Substitutions in a nanobody directed at a Marinicauda S4 domain protein

The surface covered by the nanobody lay mainly near the C-terminus of its target, an RNA-binding S4 domain-containing protein from Marinicauda. It comprised a short helix and the neighbouring strands and loops, where charged side chains stood beside small hydrophobic patches.

The target sequence was: MPQALGIQPGHRRREGVSEAGLDKPSSQRCDLWLFRARFFKSRAAATRFVDAGHVRVDRFGQIQRIERASFAVRPADILIFVIGQTALRLRVEDLADRRGPAREAQALYERLDQTM

The starting nanobody was: QVQLVETGGGLVQTGGSLRLSCKASGRTDSIIFVGWFRQAPGKERDFVAKINWVYGRTTYADSVKGRFTISRDNASNMVYLLMNNLKPEDTAVYYCAALAALSGSPYYPPGSNYWGQGTQVTVSS

Backbone model:
Amino acid sequence: MPQALGIQPGHRRREGVSEAGLDKPSSQRCDLWLFRARFFKSRAAATRFVDAGHVRVDRFGQIQRIERASFAVRPADILIFVIGQTALRLRVEDLADRRGPAREAQALYERLDQTM
Amino acid sequence: QVQLVETGGGLVQTGGSLRLSCKASGRTDSIIFVGWFRQAPGKERDFVAKINWVYGRTTYADSVKGRFTISRDNASNMVYLLMNNLKPEDTAVYYCAALAALSGSPYYPPGSNYWGQGTQVTVSS
């Protein structure tokens, strides 16, 4: 059976690409990222959620609770949290410069509980 | 909704190069990621590379970093896998795959996976 596209190879910042986003920031506030990825309808809601300690990050196999909404997430981070009754484990795939339409938001992450 | 067709496989000597192509058609405006996977006989299908269709970021399996390059042509809905310095271990059927959005909901909906039929790559000693 085909494997999911979401299988994380555990890579870090890679030079194997021909056109990396060289002018792109390498990290972004967790609350802003969650807002731009459309997990929250307002920035303030995202800030409150993260400040309340509801998000954990797995970075290089080291899991920690995010204590402040300003914590900087990076591509390849795995974020772990629950919204409503939905438990989410997702990899940060990119950082956005705006809160765009749903397709742009969905390209910011890949759910690791999905099978391809 | 999305169809994928791979071409470019074949027989090549160790150290040689091949470029695989994947043509995407149908609802290509729904594509989020496109990737390449490979399956050798008797083995599980392994991830090779993927490209973020919206933001352009690429990701590679450790076994192919520095040798393989994934790219796309925005105008033609083509995705390429340039494979350099090929080794016998790269012998496999190579599949193009896409993850596409299932709905317009802004809240973390599951995507849908589409697969091509595969193209054989054989690397001789």
């Amino acid at each position: 059976m085909p494997q999911a596209l979401g299988i994380q190879p555990g890579h870090r910042r890679r030079e194997g690409v021909s056109e990396a986003g060289l002018d792109k920031p390498s990290s972004q506030r967790c609350d802003l990222w969650l807002f731009r990825a459309r997990f929250f309808k307002s920035r303030a809601a995202a800030t409150r959620f993260v400040d309340a300690g509801h998000v954990r990050v797995d970075r290089f196999g080291q899991i920690q609770r995010i204590e402040r909404a300003s914590f900087a997430v990076r591509p390849a981070d795995i974020l772990i949290f629950v919204i409503g009754q939905t438990a989410l484990r997702l990899r940060v795939e990119d950082l956005a410069d705006r809160r765009g339409p749903a397709r742009e938001a969905q390209a910011l992450y890949e759910r690791l509980d999905q099978t391809m | 909704q999305v169809q994928l067709v791979e071409t470019g496989g074949g027989l090549v000597q160790t150290g040689g190069s091949l470029r695989l192509s994947c043509k995407a058609s149908g609802r290509t405006d729904s594509i989020i990621f496109v990737g390449w996977f490979r399956q050798a006989p008797g083995k599980e299908r392994d991830f090779v590379a993927k490209i973020n269709w919206v933001y352009g970021r690429t990701t590679y399996a450790d076994s192919v970093k520095g040798r393989f390059t994934i790219s796309r042509d925005n105008a033609s809905n083509m995705v390429y896998l340039l494979m350099n310095n090929l080794k016998p271990e790269d012998t496999a059927v190579y599949y193009c795959a896409a993850l596409a959005a299932l709905s317009g909901s802004p809240y973390y909906p599951p995507g849908s996976n589409y697969w091509g039929q595969g193209t054989q790559v054989t690397v001789s000693s």

Residues were numbered sequentially along each chain, without an antibody numbering scheme. Nothing was measured in the laboratory; every structure and effect was computed.

At the outset, the binder's CDR1 loop lay against the target helix at Arg103, Gln106 and Ala107. CDR2 formed salt bridges with target Glu93, Asp94 and Glu110, while CDR3 reached target Phe39, Leu88 and the C-terminal tail. Each round applied several substitutions together to the running best.

In the first round, the predicted binding outcome for Tyr108Ile with Pro110Gln was roughly neutral. Isoleucine preserved the tyrosine's packing against target Thr86 and Leu88 but lost Phe39 and a backbone hydrogen bond to Arg111. Gln110 only grazed target Gln114, where proline had packed. The pose shifted and binder Leu102 gained a backbone hydrogen bond to target Gln106, perhaps offsetting these losses. The starting design was retained.

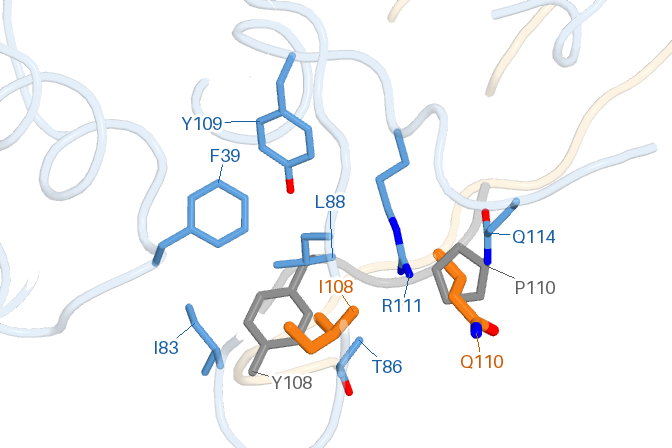
Tyr108Ile and Pro110Gln, with old side chains in gray and new in orange, near target Phe39, Thr86, Leu88, Arg111 and Gln114 in blue. Here and below, any dashes link polar atoms that lie close in one sampled model; a bond that most other predictions lack is treated as absent in the text.

Ser105Ala, Pro109Tyr and Ser112Tyr pushed predicted binding upward in the second round and were carried forward. The new residues made only glancing contact with target Gln106, Arg111 and Glu110, respectively, and the proline's packing against Gln106 disappeared. In a shifted pose, binder Tyr107 replaced Tyr108 against target Phe39 and Leu88, and binder Phe33 gained target Tyr109. The benefit may have come from this rearrangement, although no single substitution could be credited.

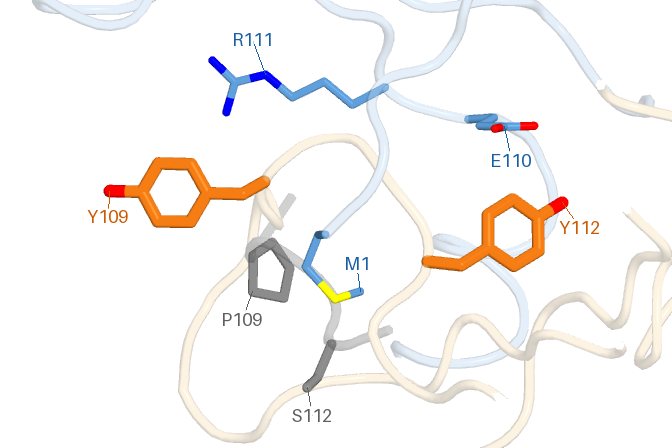
Pro109Tyr and Ser112Tyr near target Glu110 and Arg111, with the old binder laid onto the new pose.

The third variant, Phe33Tyr with Ala105Ser and Pro110Ser, was predicted to bind far worse and was dropped. Phe33 had rested against target Glu93, Tyr109 and Glu110, whereas tyrosine offered just a hydrogen bond to Glu93. Ser105 hydrogen-bonded to target Glu110 in the altered pose, but Ser110 surrendered the proline's packing along target Arg111, Leu112 and Asp113. The new polar contacts apparently did not repay the lost packing.

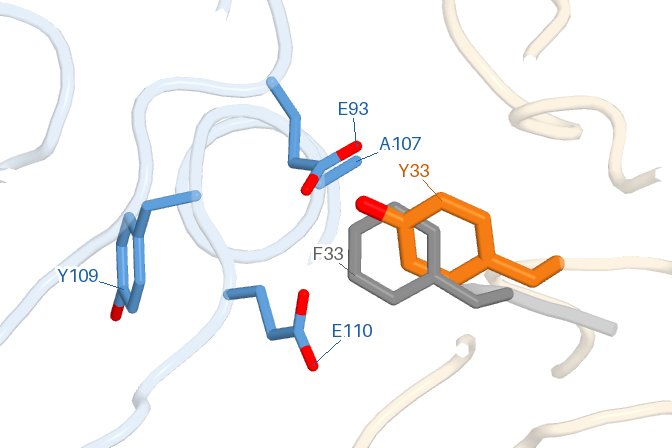
Phe33Tyr beside target Glu93, Ala107, Tyr109 and Glu110.

With Arg57Lys, Tyr108Asp and Gly111Glu in the fourth round, the modelled binder fell far short of the running best. Arg57 had packed against target Pro75, hydrogen-bonded to the Glu93 backbone and formed a salt bridge with Asp94; lysine held no stable contact as the pose moved. Asp108 lost the tyrosine's hold on target Gln106 and Tyr109, and Glu111 found no partner. Two added carboxylates may also have been unwelcome near the target's acidic residues.

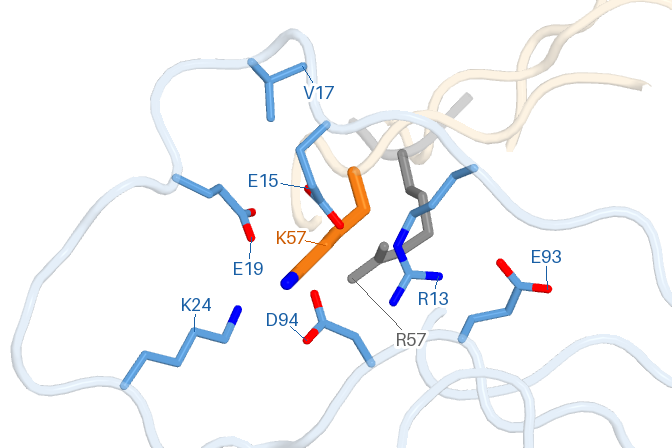
Arg57Lys with target residues including Lys24, Glu93 and Asp94.

In the fifth round, the complex carrying Ser30Pro, Phe33Leu and Arg57Glu was expected to hold far less tightly than the running best. No reliable pose emerged, so new contacts could not be assigned. Placing a negative charge opposite target Asp94 was one plausible cause, alongside removal of the aromatic ring and proline's restriction of the CDR1 backbone.

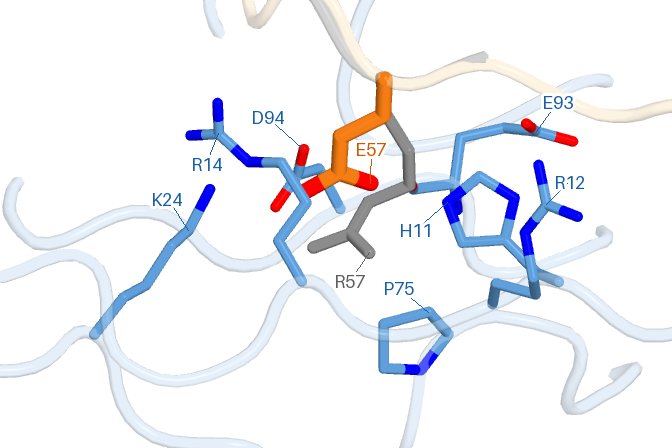
Arg57Glu laid onto the earlier design's pose, near target Lys24, Pro75, Glu93 and Asp94.

For Tyr55Leu, Pro110Ser and Asn113Pro, the computed outcome of the sixth round was a loss. Leucine still met target Asp94 and Ala107 but lacked the tyrosine's packing against Glu104 and Leu108 and its hydrogen bond to the Glu104 backbone, as might be expected of a shorter side chain without a hydroxyl. The pose shifted, Ser110 lost target Leu112 while hydrogen-bonding to Asp113, and binder position 113 remained unengaged.

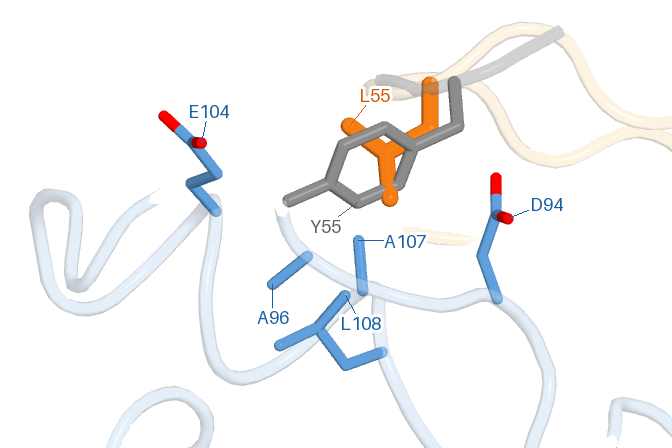
Tyr55Leu among target Asp94, Ala96, Glu104, Ala107 and Leu108.

Ile32Gly, Pro106Arg and Tyr109Arg moved predicted binding downward in the seventh round. Glycine removed the hydrophobic side chain that had lain against target Gln106 and Ala107, and may also have loosened CDR1. Neither arginine found a salt bridge, and binder Phe33 lost contact with target Glu110.

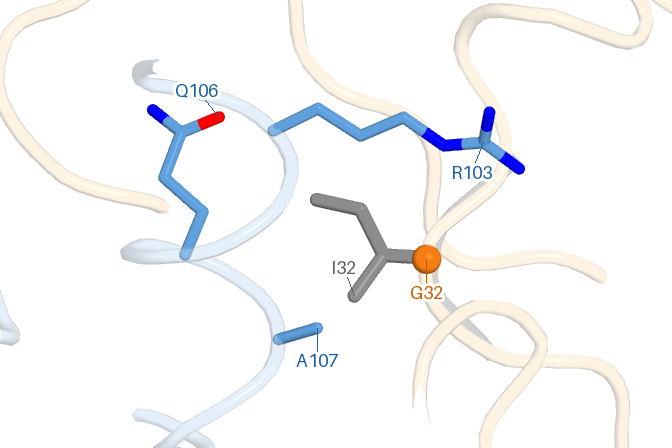
Ile32Gly beside target Arg103, Gln106 and Ala107.

The eighth variant, Ile31Leu with Tyr108Arg, was predicted to bind better and became the running best. Leu31 kept the backbone hydrogen bond to target Arg103. Arg108 packed against target Gln106 and Tyr109 as tyrosine had, presumably through its long aliphatic stem, and exchanged a hydrogen bond to the target Tyr109 backbone for a backbone hydrogen bond to Arg111. Binder Ala101 and Leu102 also engaged the target helix, suggesting a better-seated CDR3.

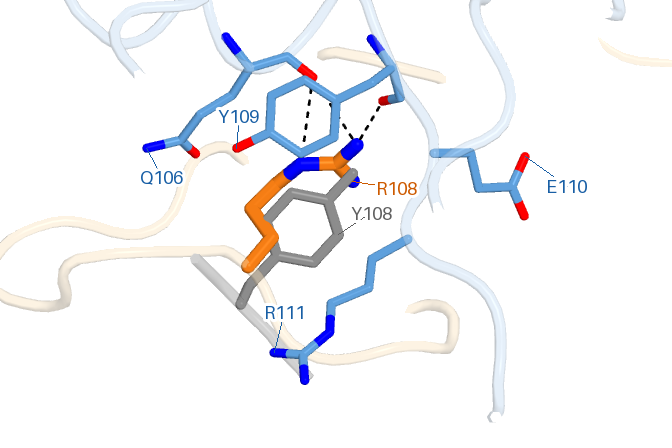
Tyr108Arg with target Gln106, Tyr109, Glu110 and Arg111.

When Leu31Tyr, Val54Lys and Arg108Asn were assessed in the ninth round, the binder was predicted to underperform the running best by a wide margin. Tyr31 lost the backbone hydrogen bond to target Arg103, and Lys54 lost the valine's packing on that residue, possibly through charge repulsion. Asn108 hydrogen-bonded to target Gln106 and Tyr109 but no longer to Arg111. A new salt bridge from binder Asp29 to target Arg103 was evidently insufficient compensation.

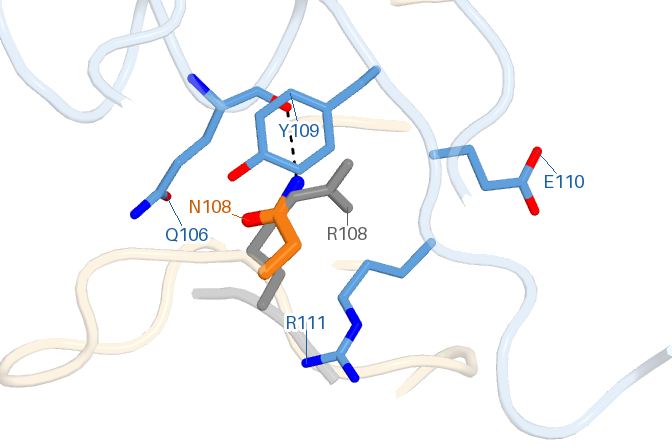
Arg108Asn with target Gln106, Tyr109, Glu110 and Arg111.

The tenth complex, bearing Ile32His, Arg57Lys and Pro110Gln, was modelled as binding far less tightly than the running best. Histidine kept target Gln106 but lost Ala107, and Gln110 contacted target Gln114 in place of Arg111 through Asp113. Lys57 merely brushed target Pro75, Glu93 and Asp94, which suggested that positive charge alone could not stand in for arginine's broad, hydrogen-bonding guanidinium group.

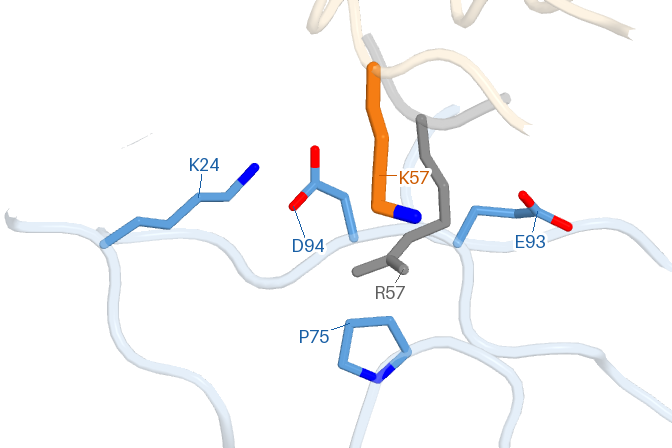
Arg57Lys near target Lys24, Pro75, Glu93 and Asp94.

The predicted outcome for Asp29Trp, Val54Phe and Leu102Ser in the eleventh round was a large loss. The contacts explained little of it, since all three positions kept their partners and Trp29 even added packing against target Arg103. Binder Tyr55 did cease to pack on target Glu104, so the bulkier neighbouring phenylalanine may have disturbed the fit of CDR2.

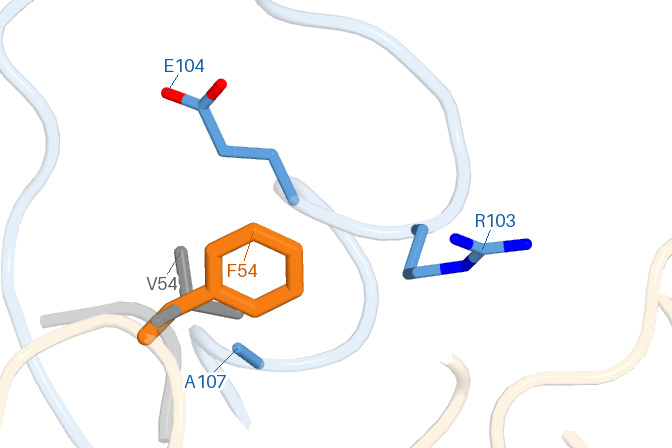
Val54Phe against target Arg103, Glu104 and Ala107.

In the twelfth round, Leu99Gln, Leu102Val and Asn113Thr raised predicted binding and were adopted. Their own contacts changed little: Gln99 came lightly against target Glu110, Val102 kept the backbone hydrogen bond to target Gln106, and Thr113 remained free. Elsewhere, binder Ala105 settled on target Gln106, and binder Pro106 replaced Tyr107 against target Phe39 and Leu88. The gain was therefore probably indirect, arising from the shape of CDR3.

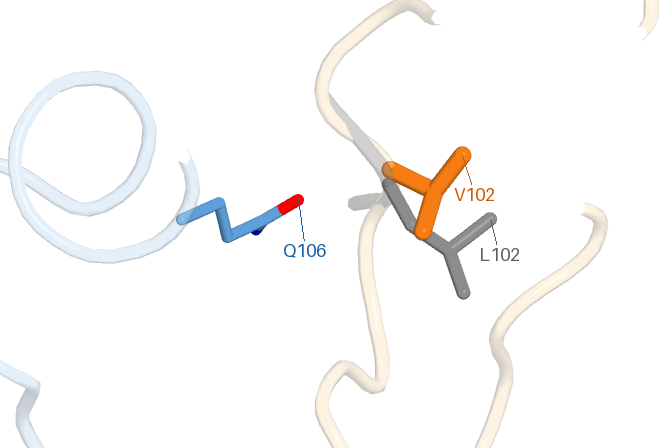
Leu102Val beside target Gln106.

The thirteenth variant, Arg57Trp with Tyr109Lys, was expected to bind worse and was set aside. Tryptophan hydrogen-bonded to target Asp94 but could not form the salt bridge, and in a shifted pose it lay against target Arg12, Arg13 and Arg14. Binder Tyr109 had by now packed on target Glu110 and Arg111 and hydrogen-bonded to the latter's backbone. Lysine retained only the Arg111 packing, reaching instead to target Asp113 and Thr115.

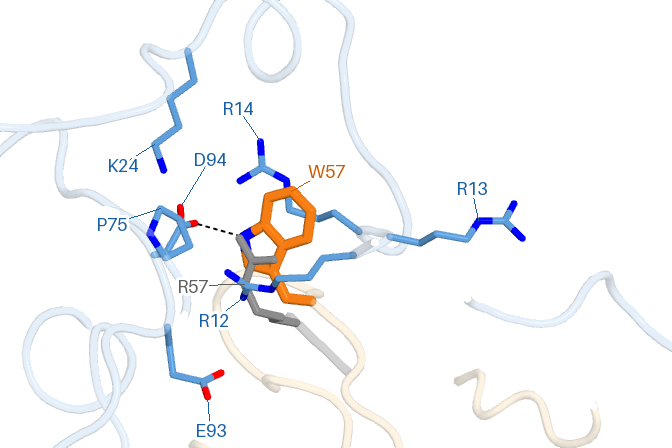
Arg57Trp with target residues including Arg12, Arg13, Arg14 and Asp94.

Given Phe33Lys and Asn52His in the fourteenth round, the modelled binder performed far below the running best. It could not be placed on the target with confidence. Phe33 had packed against target Glu93, Ala107 and Tyr109, while binder Asn52 had hydrogen-bonded to the backbone of the same alanine. A flexible, charged chain and a larger ring may have fitted this central site poorly.

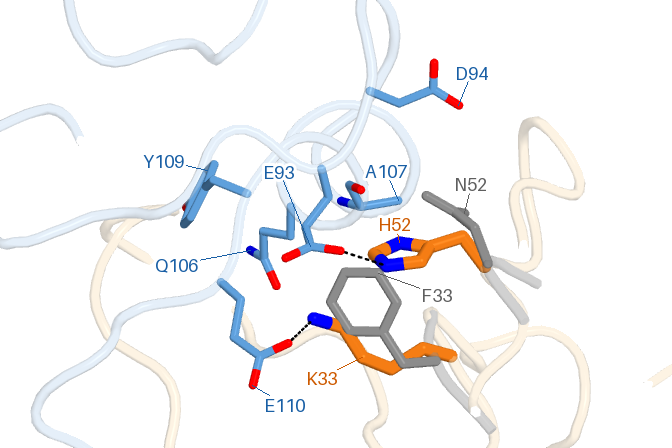
Phe33Lys and Asn52His near target Glu93, Ala107, Tyr109 and Glu110.

With Ile32Met, Phe33Leu and Thr58Asp, the fifteenth complex was predicted to be far weaker than the running best. Methionine preserved the isoleucine's contacts with the target helix, and Asp58 scarcely reached target Arg12. Leu33, however, traded the ring's partners for target Glu110. The pose moved, and binder Val54 and Tyr55 lost part of their helix packing, consistent with a role for phenylalanine in positioning the neighbouring loop.

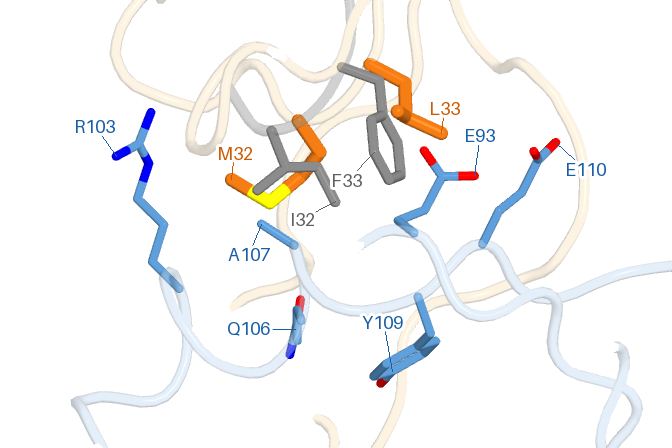
Ile32Met and Phe33Leu with target Glu93, Arg103, Gln106, Ala107, Tyr109 and Glu110.

The computed result of Leu31Arg, Gly56Asn and Arg57Lys in the sixteenth round was a large loss of binding. Arg31 kept the backbone hydrogen bond to target Arg103, and Asn56, like glycine, made no lasting contact. Lys57 this time preserved the polar bonds to target Glu93 and Asp94, though not the packing on Pro75 and Asp94. Binder Pro106 also left target Phe39 and Leu88. Lost packing, or strain from replacing a loop glycine, may have been responsible.

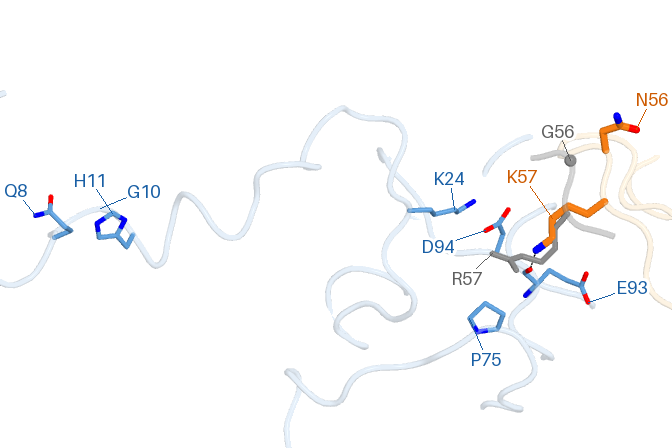
Arg57Lys and Gly56Asn near target Lys24, Pro75, Glu93 and Asp94.

Phe33Tyr, Thr59Tyr and Ala101Thr drove predicted binding sharply downward in the seventeenth round. Both tyrosines packed against and hydrogen-bonded to target Glu93, but Tyr33 lost target Ala107 and Tyr109. Thr101 kept the alanine's contact with target Arg103, while the binder's own Tyr109 lost part of its grip. As in the third round, a hydroxyl at position 33 may have drawn the ring away from its packing site.

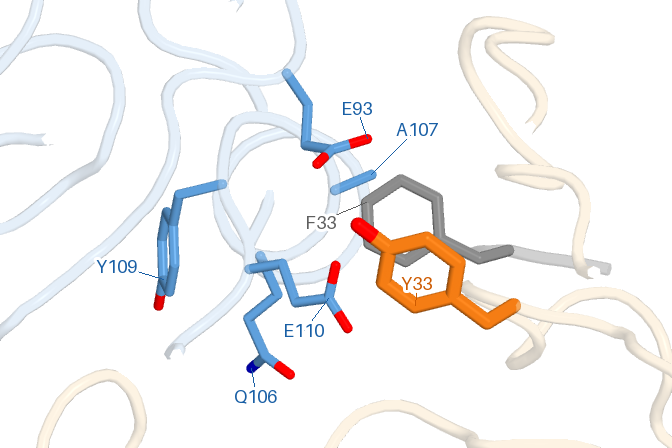
Phe33Tyr among target Glu93, Gln106, Ala107, Tyr109 and Glu110.

The best design overall came from the twelfth round and carried Ile31Leu, Leu99Gln, Leu102Val, Ser105Ala, Tyr108Arg, Pro109Tyr, Ser112Tyr and Asn113Thr. It was predicted to bind far better than the starting nanobody, with a confidently modelled interface.

Its sequence was: QVQLVETGGGLVQTGGSLRLSCKASGRTDSLIFVGWFRQAPGKERDFVAKINWVYGRTTYADSVKGRFTISRDNASNMVYLLMNNLKPEDTAVYYCAAQAAVSGAPYRYPGYTYWGQGTQVTVSS

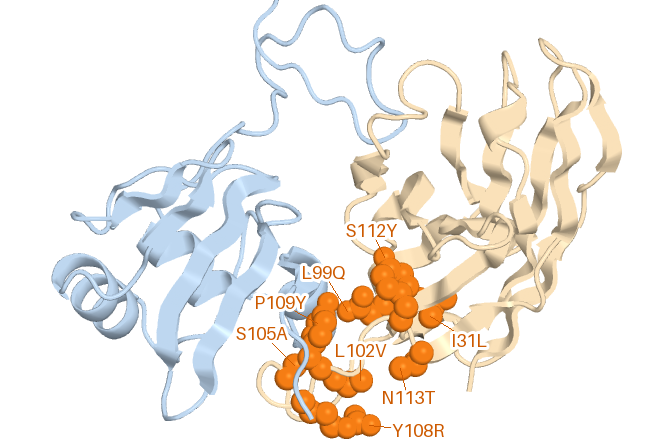
The whole final complex, with the target in pale blue, the binder in pale orange and side chains differing from the start as orange spheres.

Because substitutions always came in groups, preferences at single positions remained inferences. The predictions favored a binder that covered the target helix with medium-sized hydrophobic side chains at binder positions 32 and 54, and that hydrogen-bonded to its backbone through Asn52 and Tyr55. They favored phenylalanine at binder position 33, against target Glu93, Ala107 and Tyr109, and arginine at position 57, combining packing with a salt bridge to target Asp94. Binder Lys50 paired with target Glu93 and Glu110 but was never varied.

Most of the accepted changes lay in CDR3. There the favored arrangement placed compact Ala101, Val102 and Ala105 along the target helix, nonpolar Pro106 on target Phe39 and Leu88, and a tyrosine at binder position 109 against target Glu110 and Arg111. The predictions argued against replacing binder Phe33 or Arg57 even conservatively, shortening positions 32 or 55, adding bulk or charge at position 54, and giving up established packing for an extra hydrogen bond.